The target is 2,3,4,5-tetrahydropyridine-2,6-dicarboxylate N-acetyltransferase from Planctomycetota.

Target sequence: MSFSRLLWKFAEIKRLSFARIRSKWFAVCGAAVGAKCLFGCKSRIDRPWTTKFGTRCVLEPDVWFDVVSDDAEIVVGDHVFIGRGTHLLISDGVSIGDHCLIGDGVVISDHKHNTFSGELIDGQGCSSDRITIGDGVLLCVGSVILQGVHIGEGAIVGPGAVVSQDVKPGSIVGSPPARMLGMREGNV

Starting minibinder sequence: DDDDFSRFVIFASLIRMMAKLIERGGDLAQARRLLKRLKEVFGHSGNPRMNKKLKAAEKRLDEAEKS

Structure prediction before any mutation:
Amino acid sequence: MSFSRLLWKFAEIKRLSFARIRSKWFAVCGAAVGAKCLFGCKSRIDRPWTTKFGTRCVLEPDVWFDVVSDDAEIVVGDHVFIGRGTHLLISDGVSIGDHCLIGDGVVISDHKHNTFSGELIDGQGCSSDRITIGDGVLLCVGSVILQGVHIGEGAIVGPGAVVSQDVKPGSIVGSPPARMLGMREGNV
Amino acid sequence: DDDDFSRFVIFASLIRMMAKLIERGGDLAQARRLLKRLKEVFGHSGNPRMNKKLKAAEKRLDEAEKS
């Protein structure tokens, strides 16, 4: 093994050690964190007392649990991987089952913005519906999960798909390829 | 065709995710589960590009499990 490869290996051990320390720090701040979790740098968990992690969860760098309510409930199972830059915007709650793989840049939002001028839906102060993600769900890069969606166990959500309806267990959902909608005029 | 392209894009994304599980010192059992799932969902397509990538991914996982 070359000296450069050895130095890189030591740097990797250091990175993993800090990832473990970050997981313990969030536990001190009130989150429930199971054994052997690894939280990447710049990970952020707002209102950490709202969040529970099982064992062996991995959060890559820049993952943001953007929790806007003290009474929200976020439950993450065992062996869950959350990719770089994924953003959870949560006011009511989300559950993520065991062995889920969540890609980079995924958005999970239980918060619905009211249309036009911020008017509220009758009888509600802020419109939100809990999200449930079953065991073994695969959320590919850039997918978006909207409020009130229930994703059945073992489902696969393709890259860039926006999920606004429930997904049956074991199913594969995706978005269509890009298509041309028109051309801008004026070119020569 | 469009369905074949869309399925390949999903497959490629999942292969990349498997690579991250192996590289990050993640749960190799979870990577093995993902590989098994990829074979079940995509391994019967007859697509030589997918089959080649599946073989390469399995070899990489086998090597990681030995160390």

Every structure here is predicted, and every binding outcome is computed from the modelled interface rather than measured.

## K20Y

Binder K20 forms salt bridges with target E60 and D104 and rests against F81, so what does K20Y do? The calculation disfavors it relative to the starting design, which remains the template, the best design so far. Tyrosine touches F81 and hydrogen-bonds to E60, but probably cannot make up for the lost salt bridges, including that of binder R24.

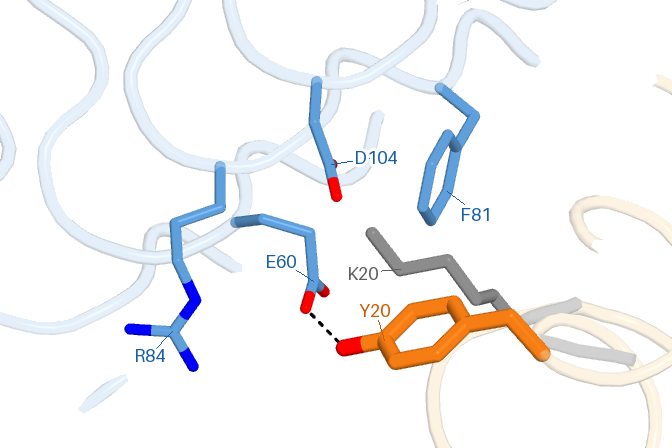
K20Y, with the old side chain gray, the new one orange, and target E60, F81, R84 and D104 blue. Here and below, any dashes link polar atoms that lie close in one sampled model; the text counts only contacts that most of the models share.

## L34H

How does L34H fare where the binder's leucine meets target L101 and L138? Predicted binding is weaker. Histidine keeps both neighbors and hydrogen-bonds to the target's H99 backbone, but a polar ring likely suits this hydrophobic patch less well.

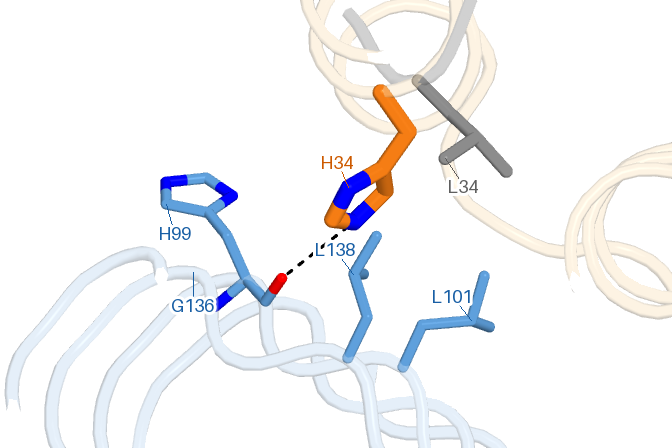
L34H beside target H99, L101 and L138.

## S13A

Binder S13 touches target C140; does removing its hydroxyl with S13A matter? Predicted binding is essentially unchanged, and the template keeps serine. Alanine also touches C140, suggesting that the hydroxyl contributes little.

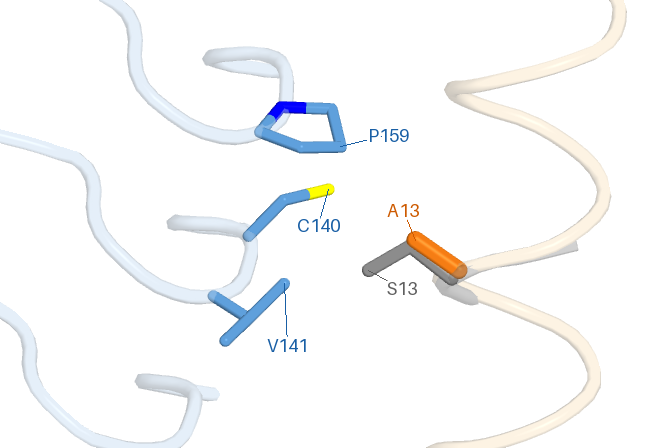
S13A near target C140, V141 and P159.

## S13L/M17F

What follows from S13L/M17F, which enlarges the binder residues facing target C140 and L101, respectively? This candidate is far less likely to bind, by the model. It cannot be placed reliably on the target. Crowding is plausible, but neither substitution can be singled out.

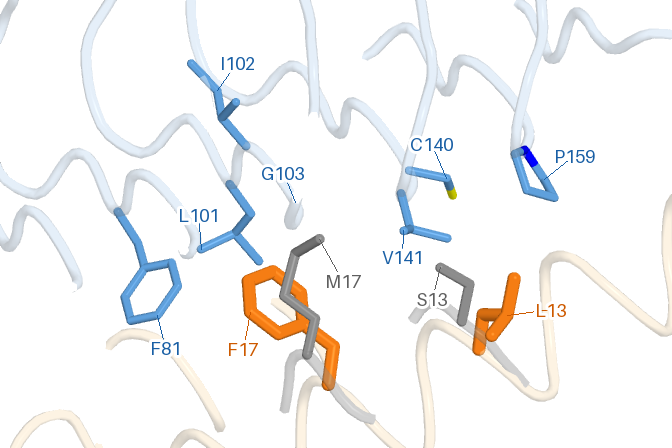
S13L/M17F with target F81, L101, C140 and P159.

## L14Y

Binder L14 lies against target L138, C140 and I156, so how is L14Y received? It is predicted to impair binding severely. Tyrosine retains those neighbors and hydrogen-bonds to the target backbone at L138, L139, C140 and V157, while binder S13 loses C140. Fitting the longer, polar side chain may cost more than the new bonds return.

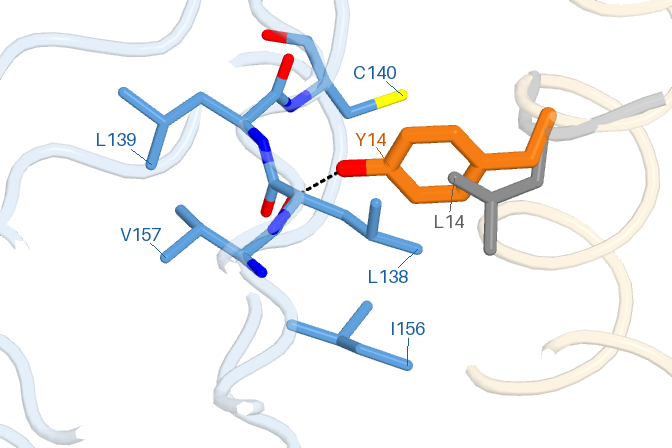
L14Y among target L138, L139, C140, I156 and V157.

## V41W

Binder V41 only grazes target I172; what comes of extending it with V41W? The candidate is a poorer predicted binder. Tryptophan reaches I172, but binder L34 loses target L138, suggesting that the bulky ring disturbs the seating of the second helix.

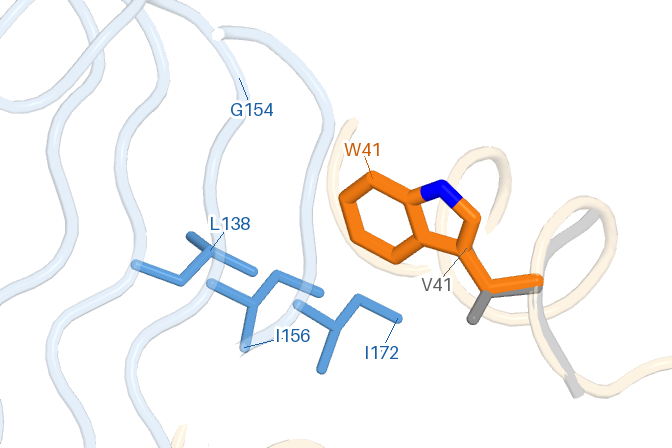
V41W near target L138, I156 and I172.

## M17I/E23D

Binder M17 contacts target L101, while binder E23 has no consistent partner, so what does M17I/E23D change? It is disfavored by the calculation. Isoleucine still meets L101 and aspartate finds no steady partner, so the contacts leave the decline unexplained.

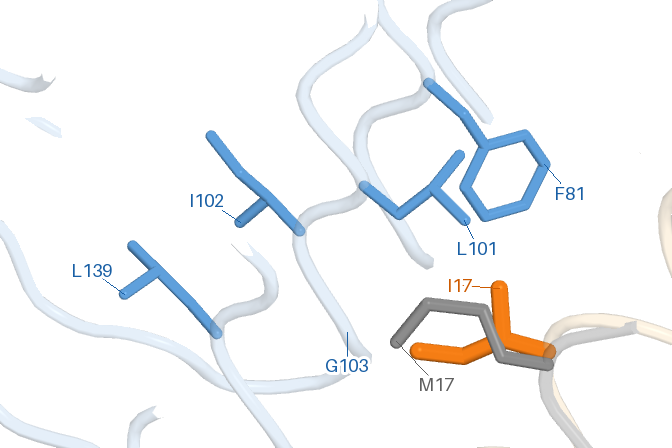
M17I with target F81, L101 and G103.

## K20R/L21W

How does K20R/L21W compare, given that binder K20 pairs with target E60 and D104, and binder L21 touches target F81 and L101? Predicted binding weakens. Arginine preserves the salt bridges but sits near the target's positive R84. Tryptophan retains F81, yet binder positions 21, 30 and 34 all lose L101. Repulsion, looser packing or both could be responsible.

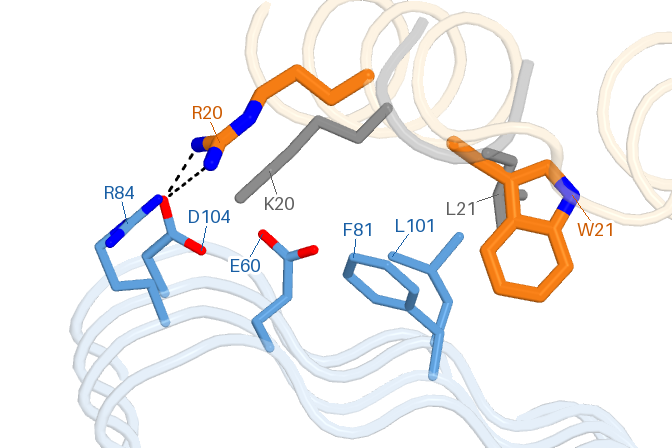
K20R/L21W with target E60, F81, R84, L101 and D104.

## L21F/R24G

Binder L21 covers target F81 and L101, and binder R24 forms a salt bridge with target E60 near R84; what happens with L21F/R24G? The calculation has no clear preference, so the template stands. Phenylalanine keeps leucine's partners, while glycine merely brushes target L38 and V58. Relief from repulsion by R84 may offset the lost salt bridge.

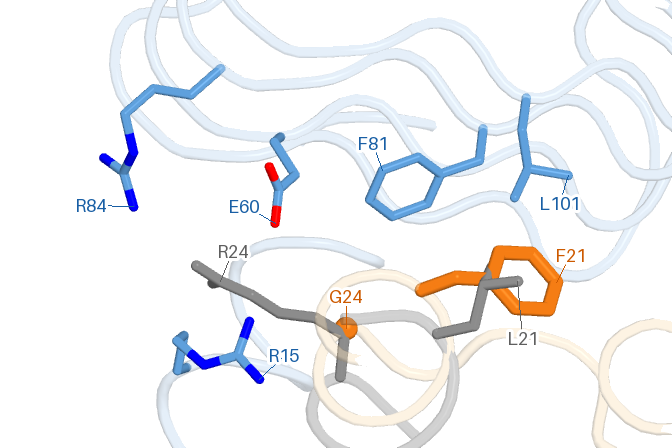
L21F/R24G with target E60, F81, R84 and L101.

## M17H/Q30H

Binder M17 and Q30 both touch target L101, and Q30 hydrogen-bonds to the target backbone at H79 and H99, so how does M17H/Q30H fare? It is a much poorer predicted binder. Both histidines contact target F81 and L101, but the backbone bonds vanish, as does binder D27's bond to H79. Polar rings may be a poor match for this greasy surface.

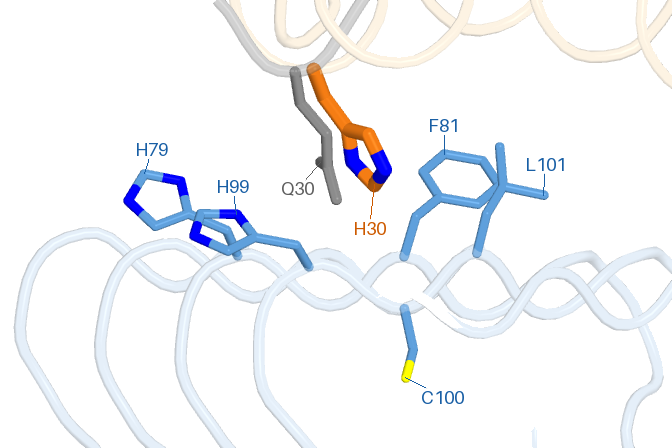
Q30H beside target H79, F81, H99 and L101.

## L14I

Does moving a methyl branch with L14I matter where the binder meets target L138, C140 and I156? The model makes binding less likely. Isoleucine keeps L138 and I156 but loses C140. Together with the tyrosine result, this suggests a site sensitive to shape.

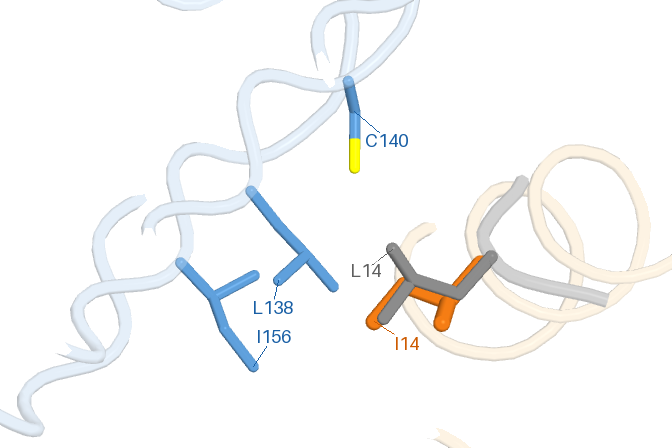
L14I against target L138, C140 and I156.

## I10Y

Binder I10 sits on target G158 and P159; what does I10Y bring? Predicted binding is far weaker, and no dependable bound arrangement emerges. Packing against glycine brings a side chain close to the target backbone, perhaps leaving no room for tyrosine.

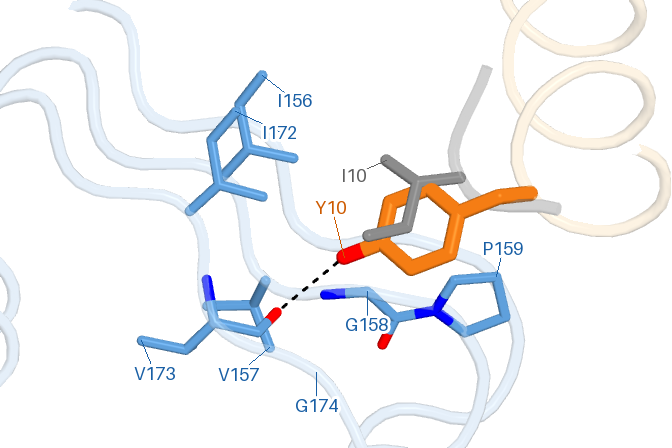
I10Y near target I156, G158, P159 and I172.

## R24Q/Q30T

What does R24Q/Q30T do, when binder R24 pairs with target E60 and binder Q30 bonds to the target's H79 and H99 backbone? It is predicted to impair binding. Glutamine only skims target E12 and R15, and threonine retains just target L101. Since R24 is dispensable in L21F/R24G, the shortened residue 30 is the likelier cause, though it is not tested alone.

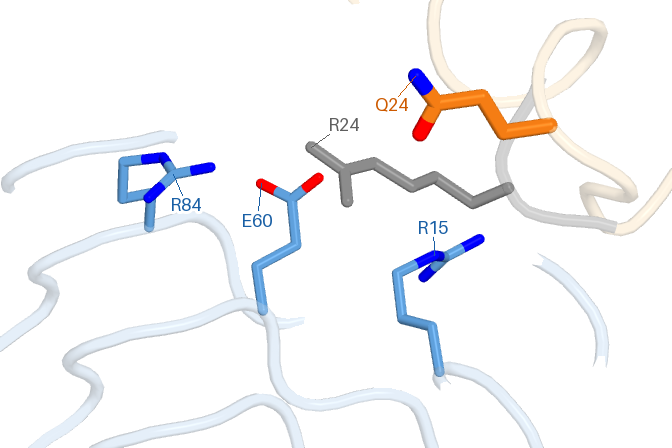
R24Q with target R15, E60 and R84.

## G26E

Binder G26 has no lasting contact with the target, so does G26E make a difference? Predicted binding is much stronger, and this candidate becomes the template. Glutamate lies against target L38, while binder R24 gains target F81 and no longer sits close to R84. The added contact and reduced repulsion may both help, and replacing flexible glycine could steady the second helix.

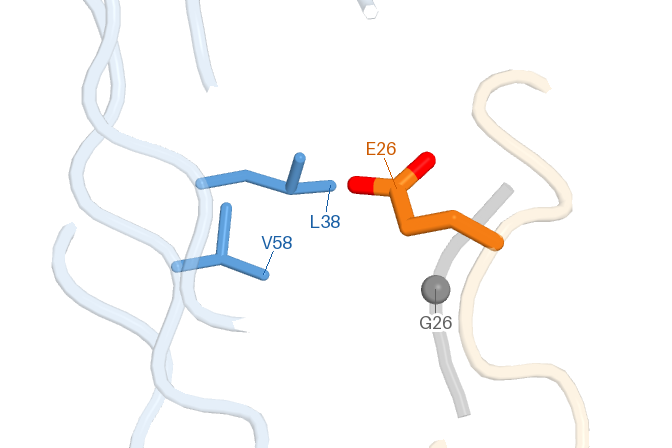
G26E beside target L38 and V58.

## F5Y/L34P

Binder F5 meets target P177, and binder L34 meets target L101 and L138; how does the new template respond to F5Y/L34P? The calculation strongly disfavors the pair. Both new residues keep those partners, but binder K20 and R24 lose target F81. Proline lacks the backbone hydrogen that a helix needs, making it the likelier culprit, although the two effects are not separated.

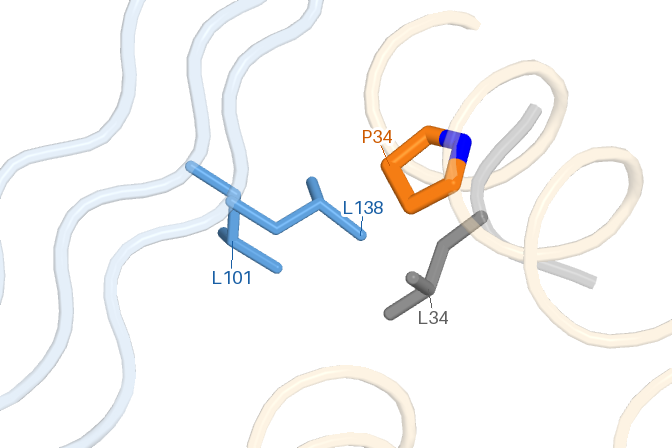
L34P against target L101 and L138.

## D27Y/Q30F

Binder D27 hydrogen-bonds to target H79, while binder Q30 bonds to that residue's backbone and touches target L101, so what comes of D27Y/Q30F? It is a better predicted binder and becomes the template, retaining G26E. Tyrosine contacts target V58, E60 and F81 and hydrogen-bonds to E60. Phenylalanine spans target V58, H79, V80, F81 and L101. Together, the rings probably bury enough surface to outweigh the lost hydrogen bonds.

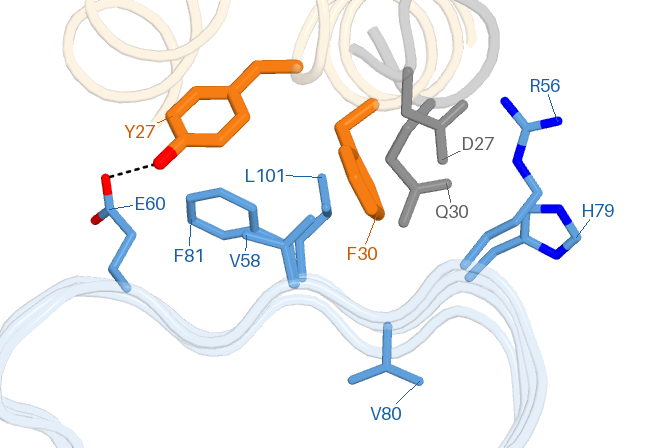
D27Y/Q30F with target V58, E60, H79, F81 and L101.

## A29E

What does A29E offer at a binder position with no regular target partner? Predicted binding stays about level, and alanine is kept. Glutamate forms a salt bridge with target R56, but the attraction may only repay the cost of drawing the charges away from water.

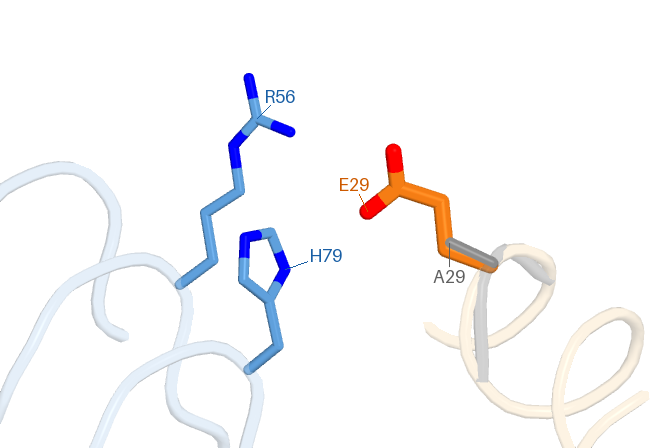
A29E near target R56 and H79.

## R33Y

Binder R33 leans on target H99 and hydrogen-bonds to the H79 backbone; how does R33Y compare? It is about as likely to bind, by the model, and the template is unchanged. Tyrosine keeps H99 without the hydrogen bond, and binder V41 gains target I172. The bond is apparently either minor or compensated.

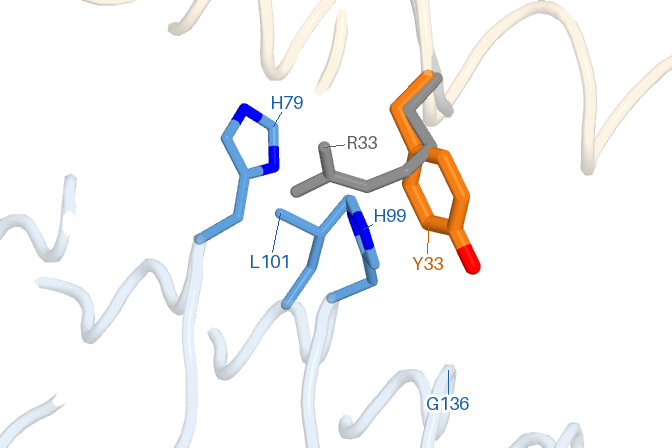
R33Y beside target H79, H99 and L101.

## What the predictions favor

The best design overall is G26E/D27Y/Q30F, a far better predicted binder than the start, with a confidently modelled interface.

Final sequence: DDDDFSRFVIFASLIRMMAKLIERGEYLAFARRLLKRLKEVFGHSGNPRMNKKLKAAEKRLDEAEKS

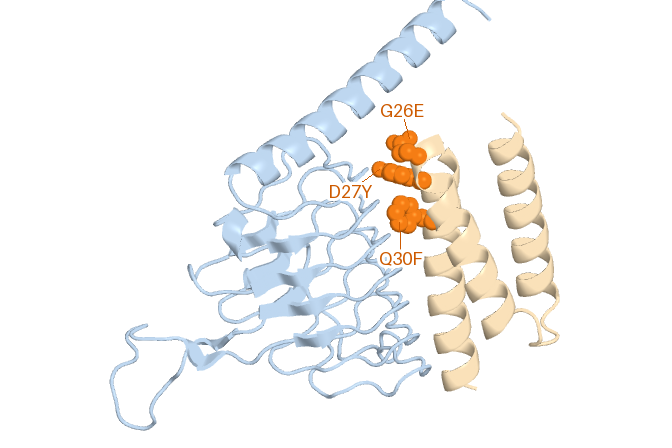
The final complex, with the target pale blue, the binder pale orange and the G26E/D27Y/Q30F side chains as orange spheres.

The predictions favor hydrophobic coverage of target V58, F81, L101 and L138. On the binder's second helix, this comes from the aromatic pair Y27 and F30 together with L34. Glutamate is preferred to glycine at binder position 26, where in the final model it touches target L16 and L38 and forms a salt bridge with R15.

On the first helix, the calculation favors closely fitting aliphatic residues: I10 against target G158, L14 against target L138 and C140, and probably M17 against target L101. Serine or alanine serves at position 13, and K20 supplies a positive charge for target E60 and D104. Binder positions 29 and 33 tolerate the substitutions tried, as do 21 and 24 in L21F/R24G.

The model argues against tyrosine at binder positions 10, 14 and 20, tryptophan at 41, histidine on the hydrophobic patch and, probably, proline within a helix. An added hydrogen bond or salt bridge does not by itself ensure stronger predicted binding.